Target, a four helix bundle protein from the Parcubacteria group: MIKDVTDLHVYQRSMALILPMKRLVSLLPKNEYTMRDQCTKTMYRIPATIAEGWGKKHSEKEFKRFLEMALGSSDEIITHVRMVNICKFSRVKPETCDALIREYKIVSKELTNLIKKWKNFQ

Starting binder, a nanobody numbered sequentially rather than by an antibody scheme: QLQLVESGGGLVQAGGSLRLSCTASGSIYYMGWFRQGPGKEREFVAVILLSLDSTYYVDSVKGRFTISRDNAKNTLYLQMNSLKSEDTAVYYCAARTPGDGLPSYWGKGTRVTVSS

The predicted pose of the binder on its target:
Amino acid sequence: MIKDVTDLHVYQRSMALILPMKRLVSLLPKNEYTMRDQCTKTMYRIPATIAEGWGKKHSEKEFKRFLEMALGSSDEIITHVRMVNICKFSRVKPETCDALIREYKIVSKELTNLIKKWKNFQ
Amino acid sequence: QLQLVESGGGLVQAGGSLRLSCTASGSIYYMGWFRQGPGKEREFVAVILLSLDSTYYVDSVKGRFTISRDNAKNTLYLQMNSLKSEDTAVYYCAARTPGDGLPSYWGKGTRVTVSS
């Protein structure tokens, strides 16, 4: 059933979150260089790290290690979005931040579940 | 008990268009389309995150296919334009309830045949 990384729900979700996150970043003041950069790097790192781990899936231990790294990035971007929400930027709606946080919490849950369940398909 | 019913498949000439539908019988959190071509494994096509109205497509269909939803009818659509022979497949919609990391529910599929 699972033949490619694009078959993983967590990968699909993390990829589908790219455009909403880019939209959020575009609404931040241009002089918020650090916040814009950190959000952008972290959002790309999540699906990229999942895909790198998939390339190492012959080793259950290695795949899980990369999924743990992706989980850390997912938890990190949740905090980035919380920081955006705290700043009360005029172009940023709290509802958008809340929706992104909720979706990345699901990414984190999906990664946790995948880490627990992955075995036997080396 | 979530039930998914696909429809809209058929025979179409290359370059043509077709719209697939998937009606769900319950609350849906995540929906997507998958396909299985002759002699191939099932592959991902498109997904929509309903909370953000955000989509992701496999590269081979990007720009040609559009996933959308009619919330009032609880129906997922896949608009397929500029169809190619390699799009020939059985198309499945899939959904998941909250808390799952994998597709929990699959439809029976609808066949799309693209003739050259």
């Amino acid at each position: 059933m699972i033949k490619d990384v694009t078959d993983l729900h967590v990968y699909q979700r993390s990829m589908a979150l790219i455009l909403p996150m880019k939209r959020l970043v575009s609404l931040l003041p241009k002089n918020e260089y650090t916040m814009r950069d950190q959000c952008t790097k972290t959002m790309y790192r999540i699906p990229a790290t999942i895909a790198e781990g998939w390339g190492k899936k012959h080793s259950e231990k290695e795949f899980k290690r990369f999924l743990e790294m992706a989980l850390g990035s997912s938890d990190e971007i949740i905090t980035h979005v919380r920081m955006v929400n705290i700043c009360k930027f005029s172009r940023v709606k709290p509802e958008t931040c809340d929706a992104l946080i909720r979706e990345y919490k699901i990414v984190s849950k999906e990664l946790t579940n995948l880490i627990k369940k992955w075995k036997n398909f080396q | 008990q979530l039930q998914l019913v696909e429809s809209g498949g058929g025979l179409v000439q290359a370059g043509g268009s077709l719209r697939l539908s998937c009606t769900a019988s319950g609350s849906i959190y995540y929906m997507g389309w998958f396909r299985q071509g002759p002699g191939k494994e099932r592959e991902f096509v498109a997904v929509i995150l309903l909370s953000l109205d955000s989509t992701y497509y496999v590269d081979s269909v990007k720009g040609r296919f559009t996933i959308s939803r009619d919330n009032a009818k609880n129906t997922l659509y896949l608009q397929m334009n500029s169809l190619k022979s390699e799009d020939t497949a059985v198309y499945y919609c899939a959904a998941r309830t909250p808390g799952d990391g994998l597709p929990s529910y699959w439809g029976k599929g609808t066949r799309v045949t693209v003739s050259s």

The site was mostly helical. Binder Leu49, Leu52, Ser54 and Tyr56 covered a largely nonpolar patch including target Met15, Ala16, Leu17 and Pro20. Binder Tyr30 lay against target His9 and Gln12, and binder Phe44 against target Thr6 and Gln12. Binder Ser51 hydrogen-bonded to target Glu103, while binder Arg96 formed a salt bridge with target Glu110.

All structures, and every gain or loss of binding, were computed rather than measured. Each mutant was compared with its parent, the best design up to that point.

## S51R

In the S51R mutant, predicted recognition of the target was about equal to the parent's. Arginine replaced the hydrogen bond to target Glu103 with a salt bridge, but also lay against the positively charged target Arg102. Attraction and repulsion may have cancelled, and the swap was not kept.

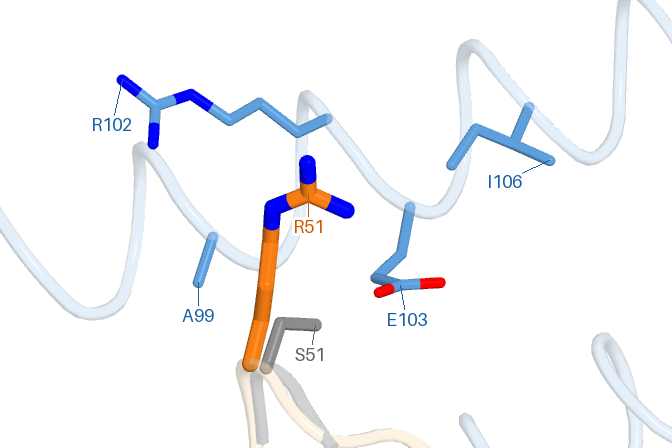
S51R near target Arg102 and Glu103, with the old side chain gray, the new one orange and target residues blue. Dashes in these pictures mark polar contacts in a single prediction; the text goes by what most predictions agree on, which may be fewer bonds.

## S54M

The S54M swap was predicted to leave the binder far less able to bind. Serine had hydrogen-bonded to the backbone of target Ala16 and rested against target Pro20. Methionine lacks the hydroxyl and probably needed too much room. The mutant could not be placed reliably and was dropped.

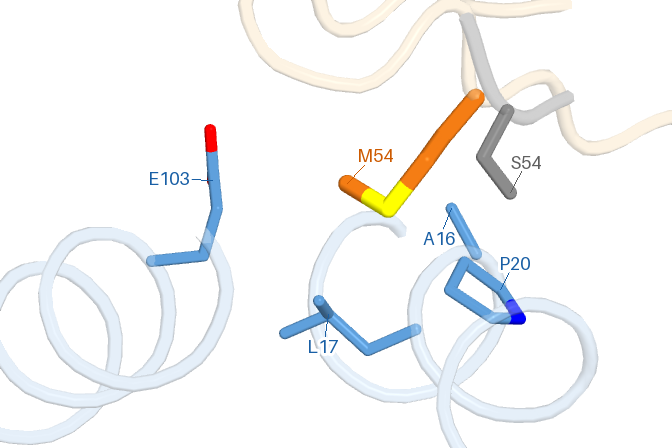
S54M with target Ala16, Leu17, Pro20 and Glu103.

## L102N/P103N

The L102N/P103N complex was modelled to bind about as tightly as the parent, which stayed. Binder residue 102 traded a glancing contact with target His9 for equally faint ones with target Glu110 and Asn113, and binder residue 103 stopped packing against that histidine. Neither original residue seemed essential here.

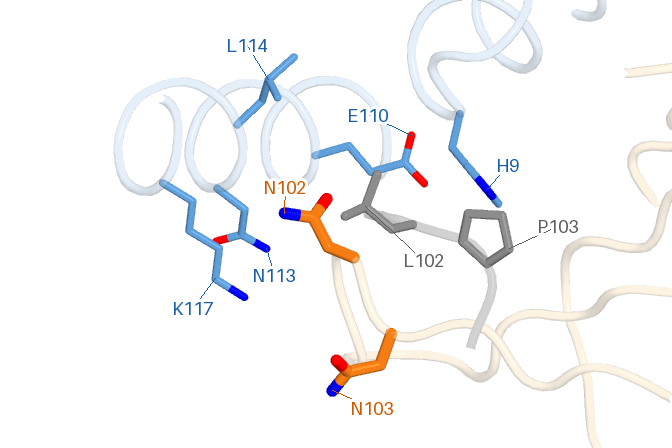
L102N/P103N with target His9, Glu110 and Asn113.

## Y30N/Y56H

In the Y30N/Y56H mutant, computed recognition was far poorer than in the parent. Binder Tyr30 had engaged target His9 and Gln12, and binder Tyr56 had covered target Met15 and Ala16. The smaller, more polar replacements gave no dependable pose and were discarded. Lost packing was a plausible cause, though neither swap could be blamed alone.

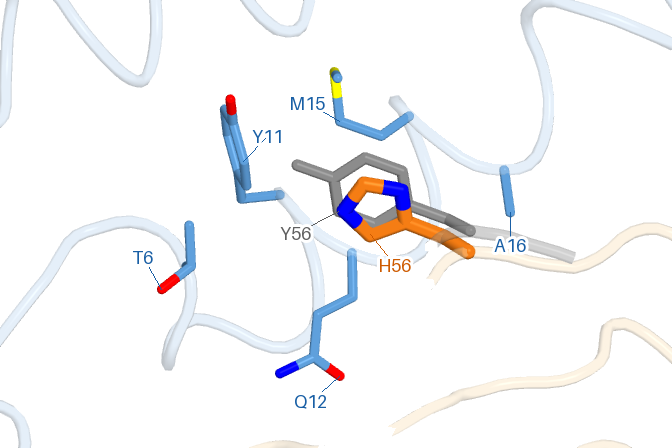
Y56H with target Tyr11, Gln12, Met15 and Ala16.

## G99S

The G99S swap was expected to leave the binder about as able to bind, and was not retained. Glycine had only grazed target Lys109 and Asn113, and serine grazed just the lysine, so little contact was at stake.

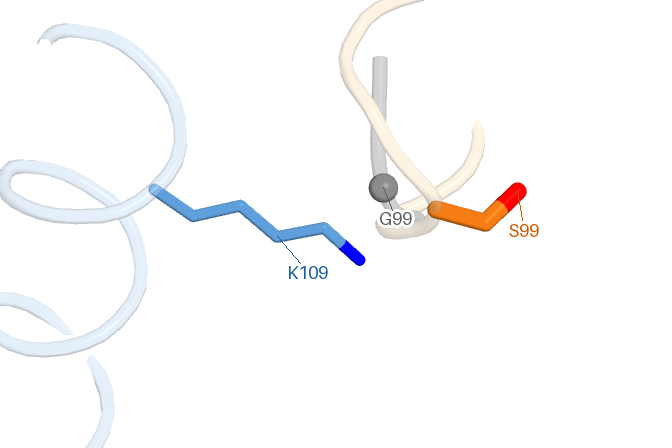
G99S with target Lys109.

## Y29W

The Y29W complex was predicted to bind about as tightly as the parent. Both aromatic side chains leaned on target Ile106, while binder Pro103 lost its contact with target His9. The larger ring brought no evident benefit, and tyrosine stayed.

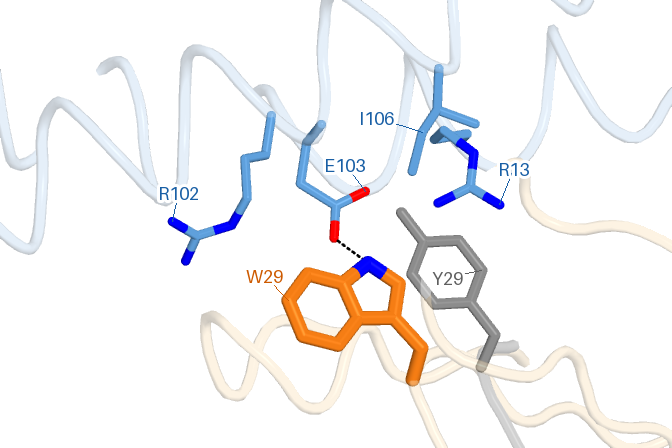
Y29W with target Arg13, Arg102, Glu103 and Ile106.

## Y56V

In the Y56V mutant, predicted recognition was far poorer than in the parent. Short, branched valine probably could not cover target Met15 and Ala16 as the tyrosine ring had. No reliable complex emerged, and the swap was rejected.

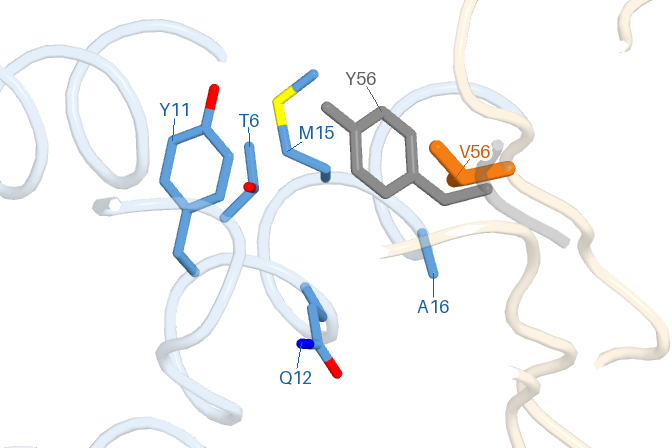
Y56V with target Tyr11, Gln12, Met15 and Ala16.

## T55L

The T55L swap was computed to leave the binder less able to bind, and was dropped. Threonine had only brushed target Ala16, and the mutant's placement was uncertain, so contacts did not explain the loss. Leucine may have disturbed the backbone between binder Ser54 and Tyr56.

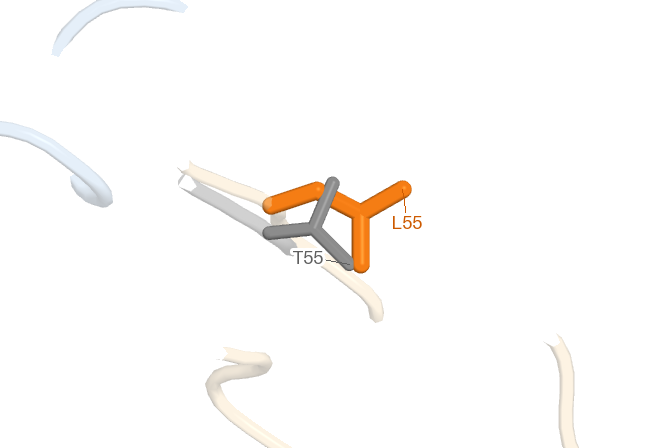
T55L, with no target residue close enough to draw.

## Y56L

The Y56L complex was modelled to bind far less tightly than the parent, which stayed. Leucine is larger than valine, yet it too gave no trustworthy pose. The surface at target Met15 and Ala16 apparently needed more of tyrosine's shape or chemistry than hydrophobicity alone.

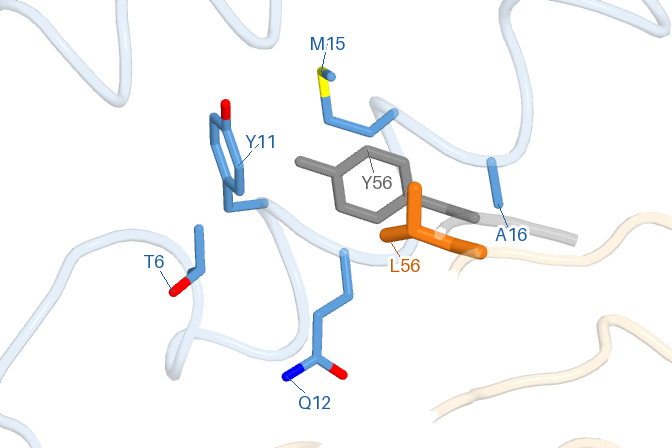
Y56L with target Tyr11, Gln12, Met15 and Ala16.

## G101P

In the G101P mutant, predicted recognition improved, making it the new parent. Glycine had skimmed target His9 and Glu110, and proline touched target His9, Asn113 and Leu114 just as lightly. Elsewhere, binder Tyr56 gained packing against target Gln12. Proline restricts the backbone, so it may have helped by steadying the loop.

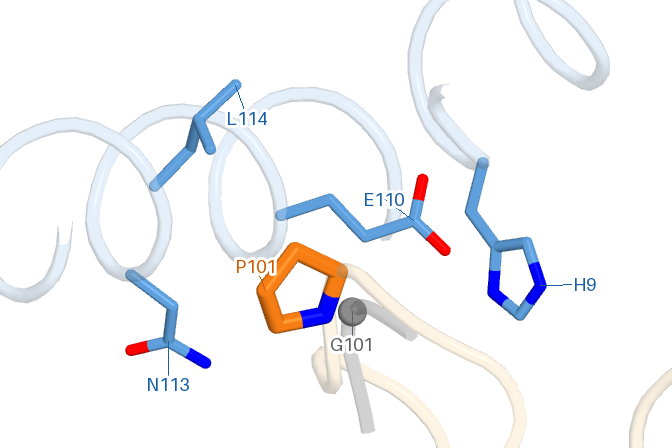
G101P with target His9, Glu110, Asn113 and Leu114.

## L102N

The L102N swap was expected to leave binding much as it was, and was not adopted. In this parent, leucine packed against target Ile2, whereas asparagine scarcely reached target His9. That hydrophobic contact appeared dispensable.

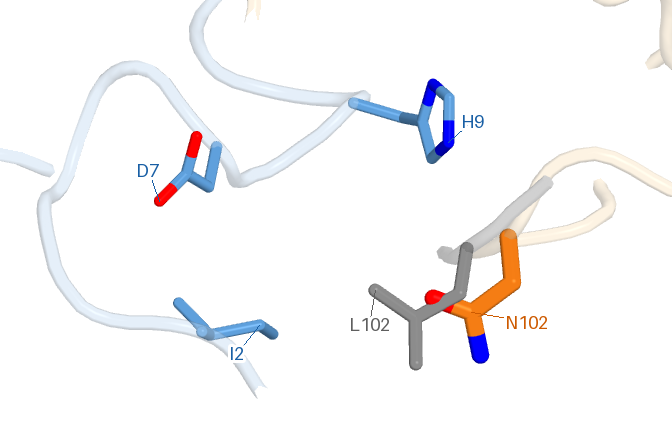
L102N with target Ile2, Asp7 and His9.

## L102S

The L102S complex was computed to bind about as tightly as the parent. Serine made no lasting target contact, again suggesting that packing against target Ile2 added little. Leucine remained.

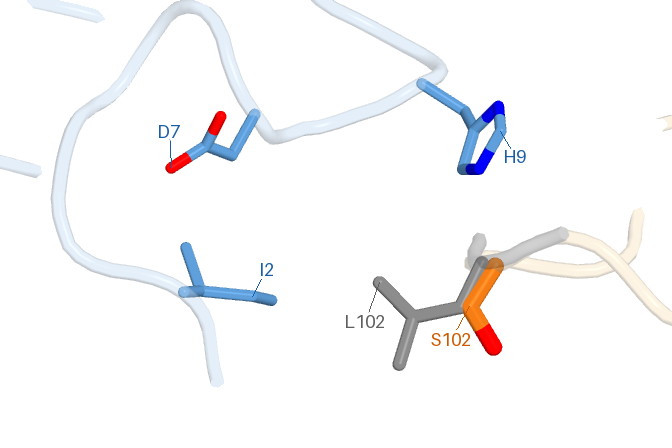
L102S with target Ile2, Asp7 and His9.

## S54N

In the S54N mutant, modelled recognition was far poorer than in the parent. No convincing pose was found, and serine was kept. Unlike methionine, asparagine readily donates hydrogen bonds, so the two losses together pointed to limited space beside target Ala16 and Pro20.

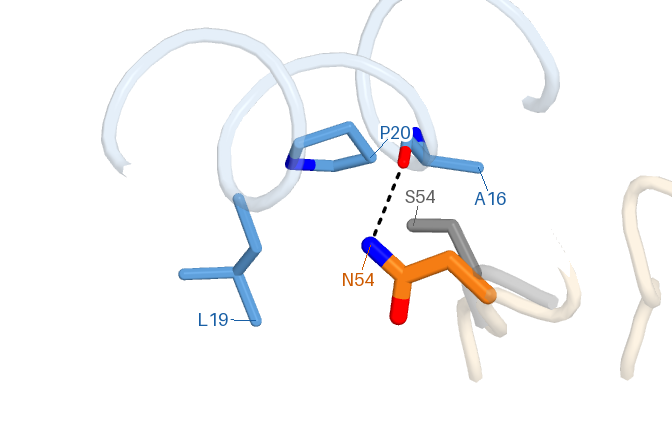
S54N with target Ala16, Leu19 and Pro20.

## R96K/G99S

The R96K/G99S swaps were predicted to leave the binder about as able to bind, and were not carried forward. Lysine kept arginine's salt bridge to target Glu110 and its packing against target His9, but lost the hydrogen bond to that histidine and the close approach to like-charged target Arg13. The backbone hydrogen bond of binder residue 99 moved from target Asn113 to target Lys117, and binder Glu41 gained a salt bridge to target Lys3. These changes may have balanced out.

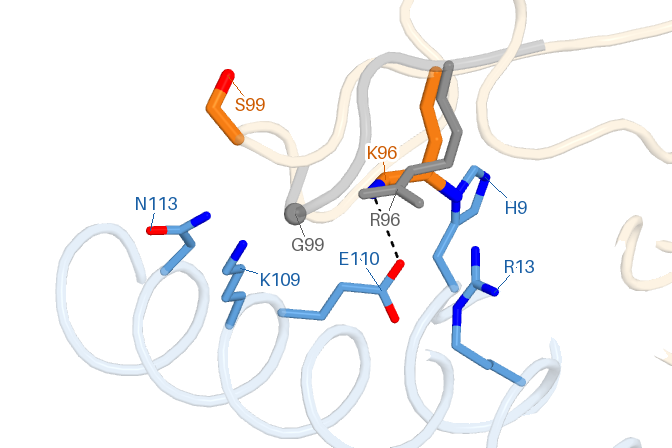
R96K/G99S with target His9, Arg13, Glu110 and Asn113.

## P103K

The P103K complex was modelled to bind more tightly than the parent, and replaced it. Neither proline nor lysine held a steady target contact, so direct interactions did not account for the gain. Neighboring binder Leu102 began packing against target Asn113, perhaps because the loop had shifted.

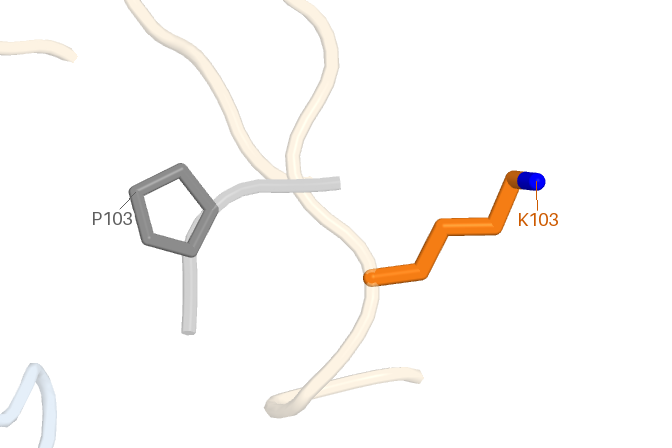
P103K, with the old binder laid onto the new pose and no target residue close enough to draw.

## Y29Q/S51R

In the Y29Q/S51R mutant, predicted recognition was greatly improved, and both swaps were carried forward. Binder residue 29 exchanged packing against target Ile106 for a hydrogen bond to target Arg13. Binder Arg51 replaced serine's hydrogen bond with a salt bridge to target Glu103, and packed against both that residue and target Arg102, despite the latter's charge.

Binder Pro101 now covered target Ile106, binder Val58 reached target Thr6 and binder Leu102 met target Lys109, although binder Leu52 left target Glu103. S51R alone had been neutral in an earlier parent, so the gain may have come from glutamine, from the pairing or from the altered background.

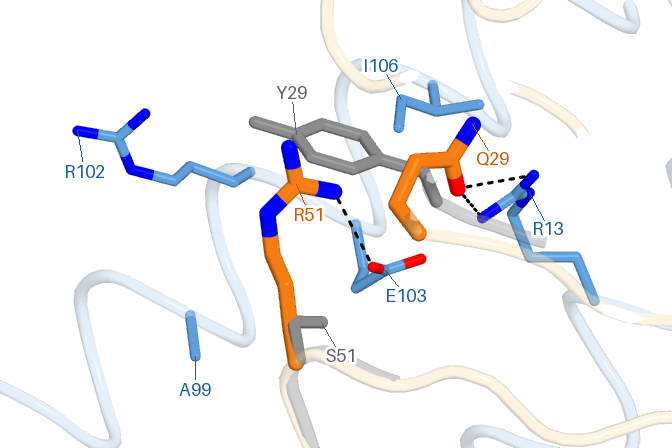
Y29Q/S51R with target Arg13, Arg102, Glu103 and Ile106.

## Y56F/L102R

The Y56F/L102R swaps were expected to leave the binder far less able to bind, and were discarded. Phenylalanine still covered target Tyr11, Met15 and Ala16, but lost target Gln12. Leucine had packed against target Lys109, Glu110 and Asn113, whereas arginine only grazed the last. Binder Tyr30 and Val58 also lost packing. The missing hydroxyl, the new charge or both could have been responsible.

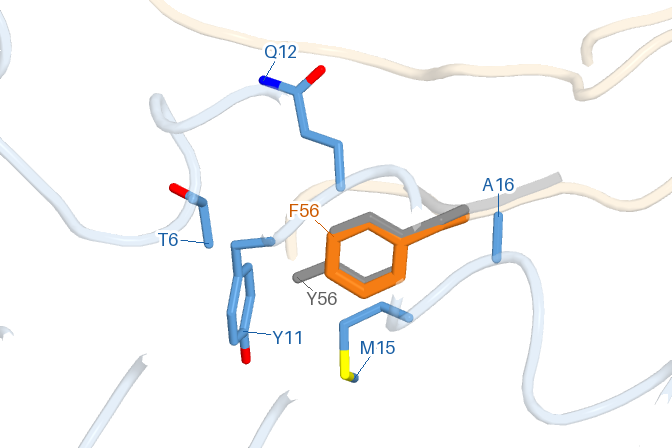
Y56F with target Tyr11, Gln12, Met15 and Ala16.

## P101G

The P101G complex was predicted to bind far less tightly than the parent, so proline stayed. Glycine gave up the packing against target Ile106 and hardly touched target Glu110, while binder Val58 lost target Thr6. New contacts from binder Arg51 and Leu52 did not compensate. By this stage, proline probably supplied both packing and loop rigidity.

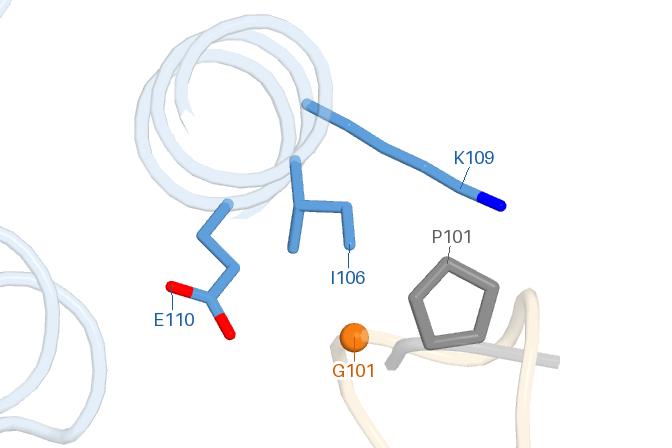
P101G with target Ile106, Lys109 and Glu110.

## The best design and what the target favored

The best design carried Y29Q/S51R/G101P/P103K. It was predicted to bind far better than the start, with a confidently modelled interface.

Its sequence: QLQLVESGGGLVQAGGSLRLSCTASGSIQYMGWFRQGPGKEREFVAVILLRLDSTYYVDSVKGRFTISRDNAKNTLYLQMNSLKSEDTAVYYCAARTPGDPLKSYWGKGTRVTVSS

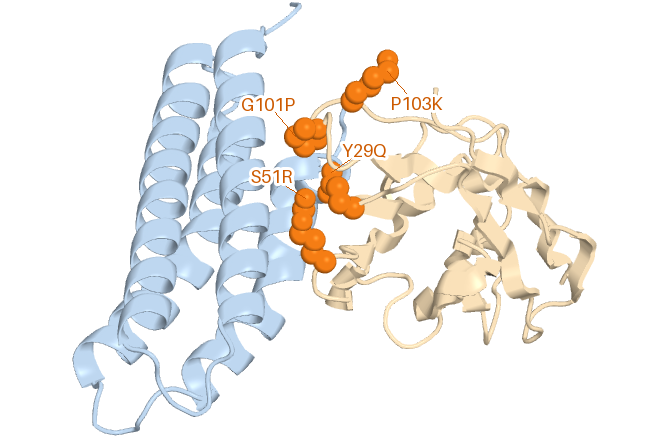
The whole final complex, with the target pale blue, the binder pale orange and side chains that differ from the start as orange spheres.

Around target Ala16, the predictions favored a small, hydrogen-bonding serine at binder position 54, threonine at 55 and tyrosine at 56. Binder Tyr30, Glu41, Phe44, Leu49, Leu52 and Val58 also formed the interface, though none was varied alone. A positive side chain at binder position 96 paired with target Glu110, and binder Gln29 and Arg51 together suited target Arg13 and Glu103.

In the binder's loop, the predictions favored proline at 101, which came to rest against target Ile106, and lysine at 103, probably for an indirect effect. Binder Leu102 was replaceable early, but may have mattered once it lay along the helix bearing target Glu110. The binder changes to avoid, by these predictions, were larger residues at 54, leucine at 55, aliphatic residues at 56, glycine at 101, and the pairs Y30N/Y56H and Y56F/L102R.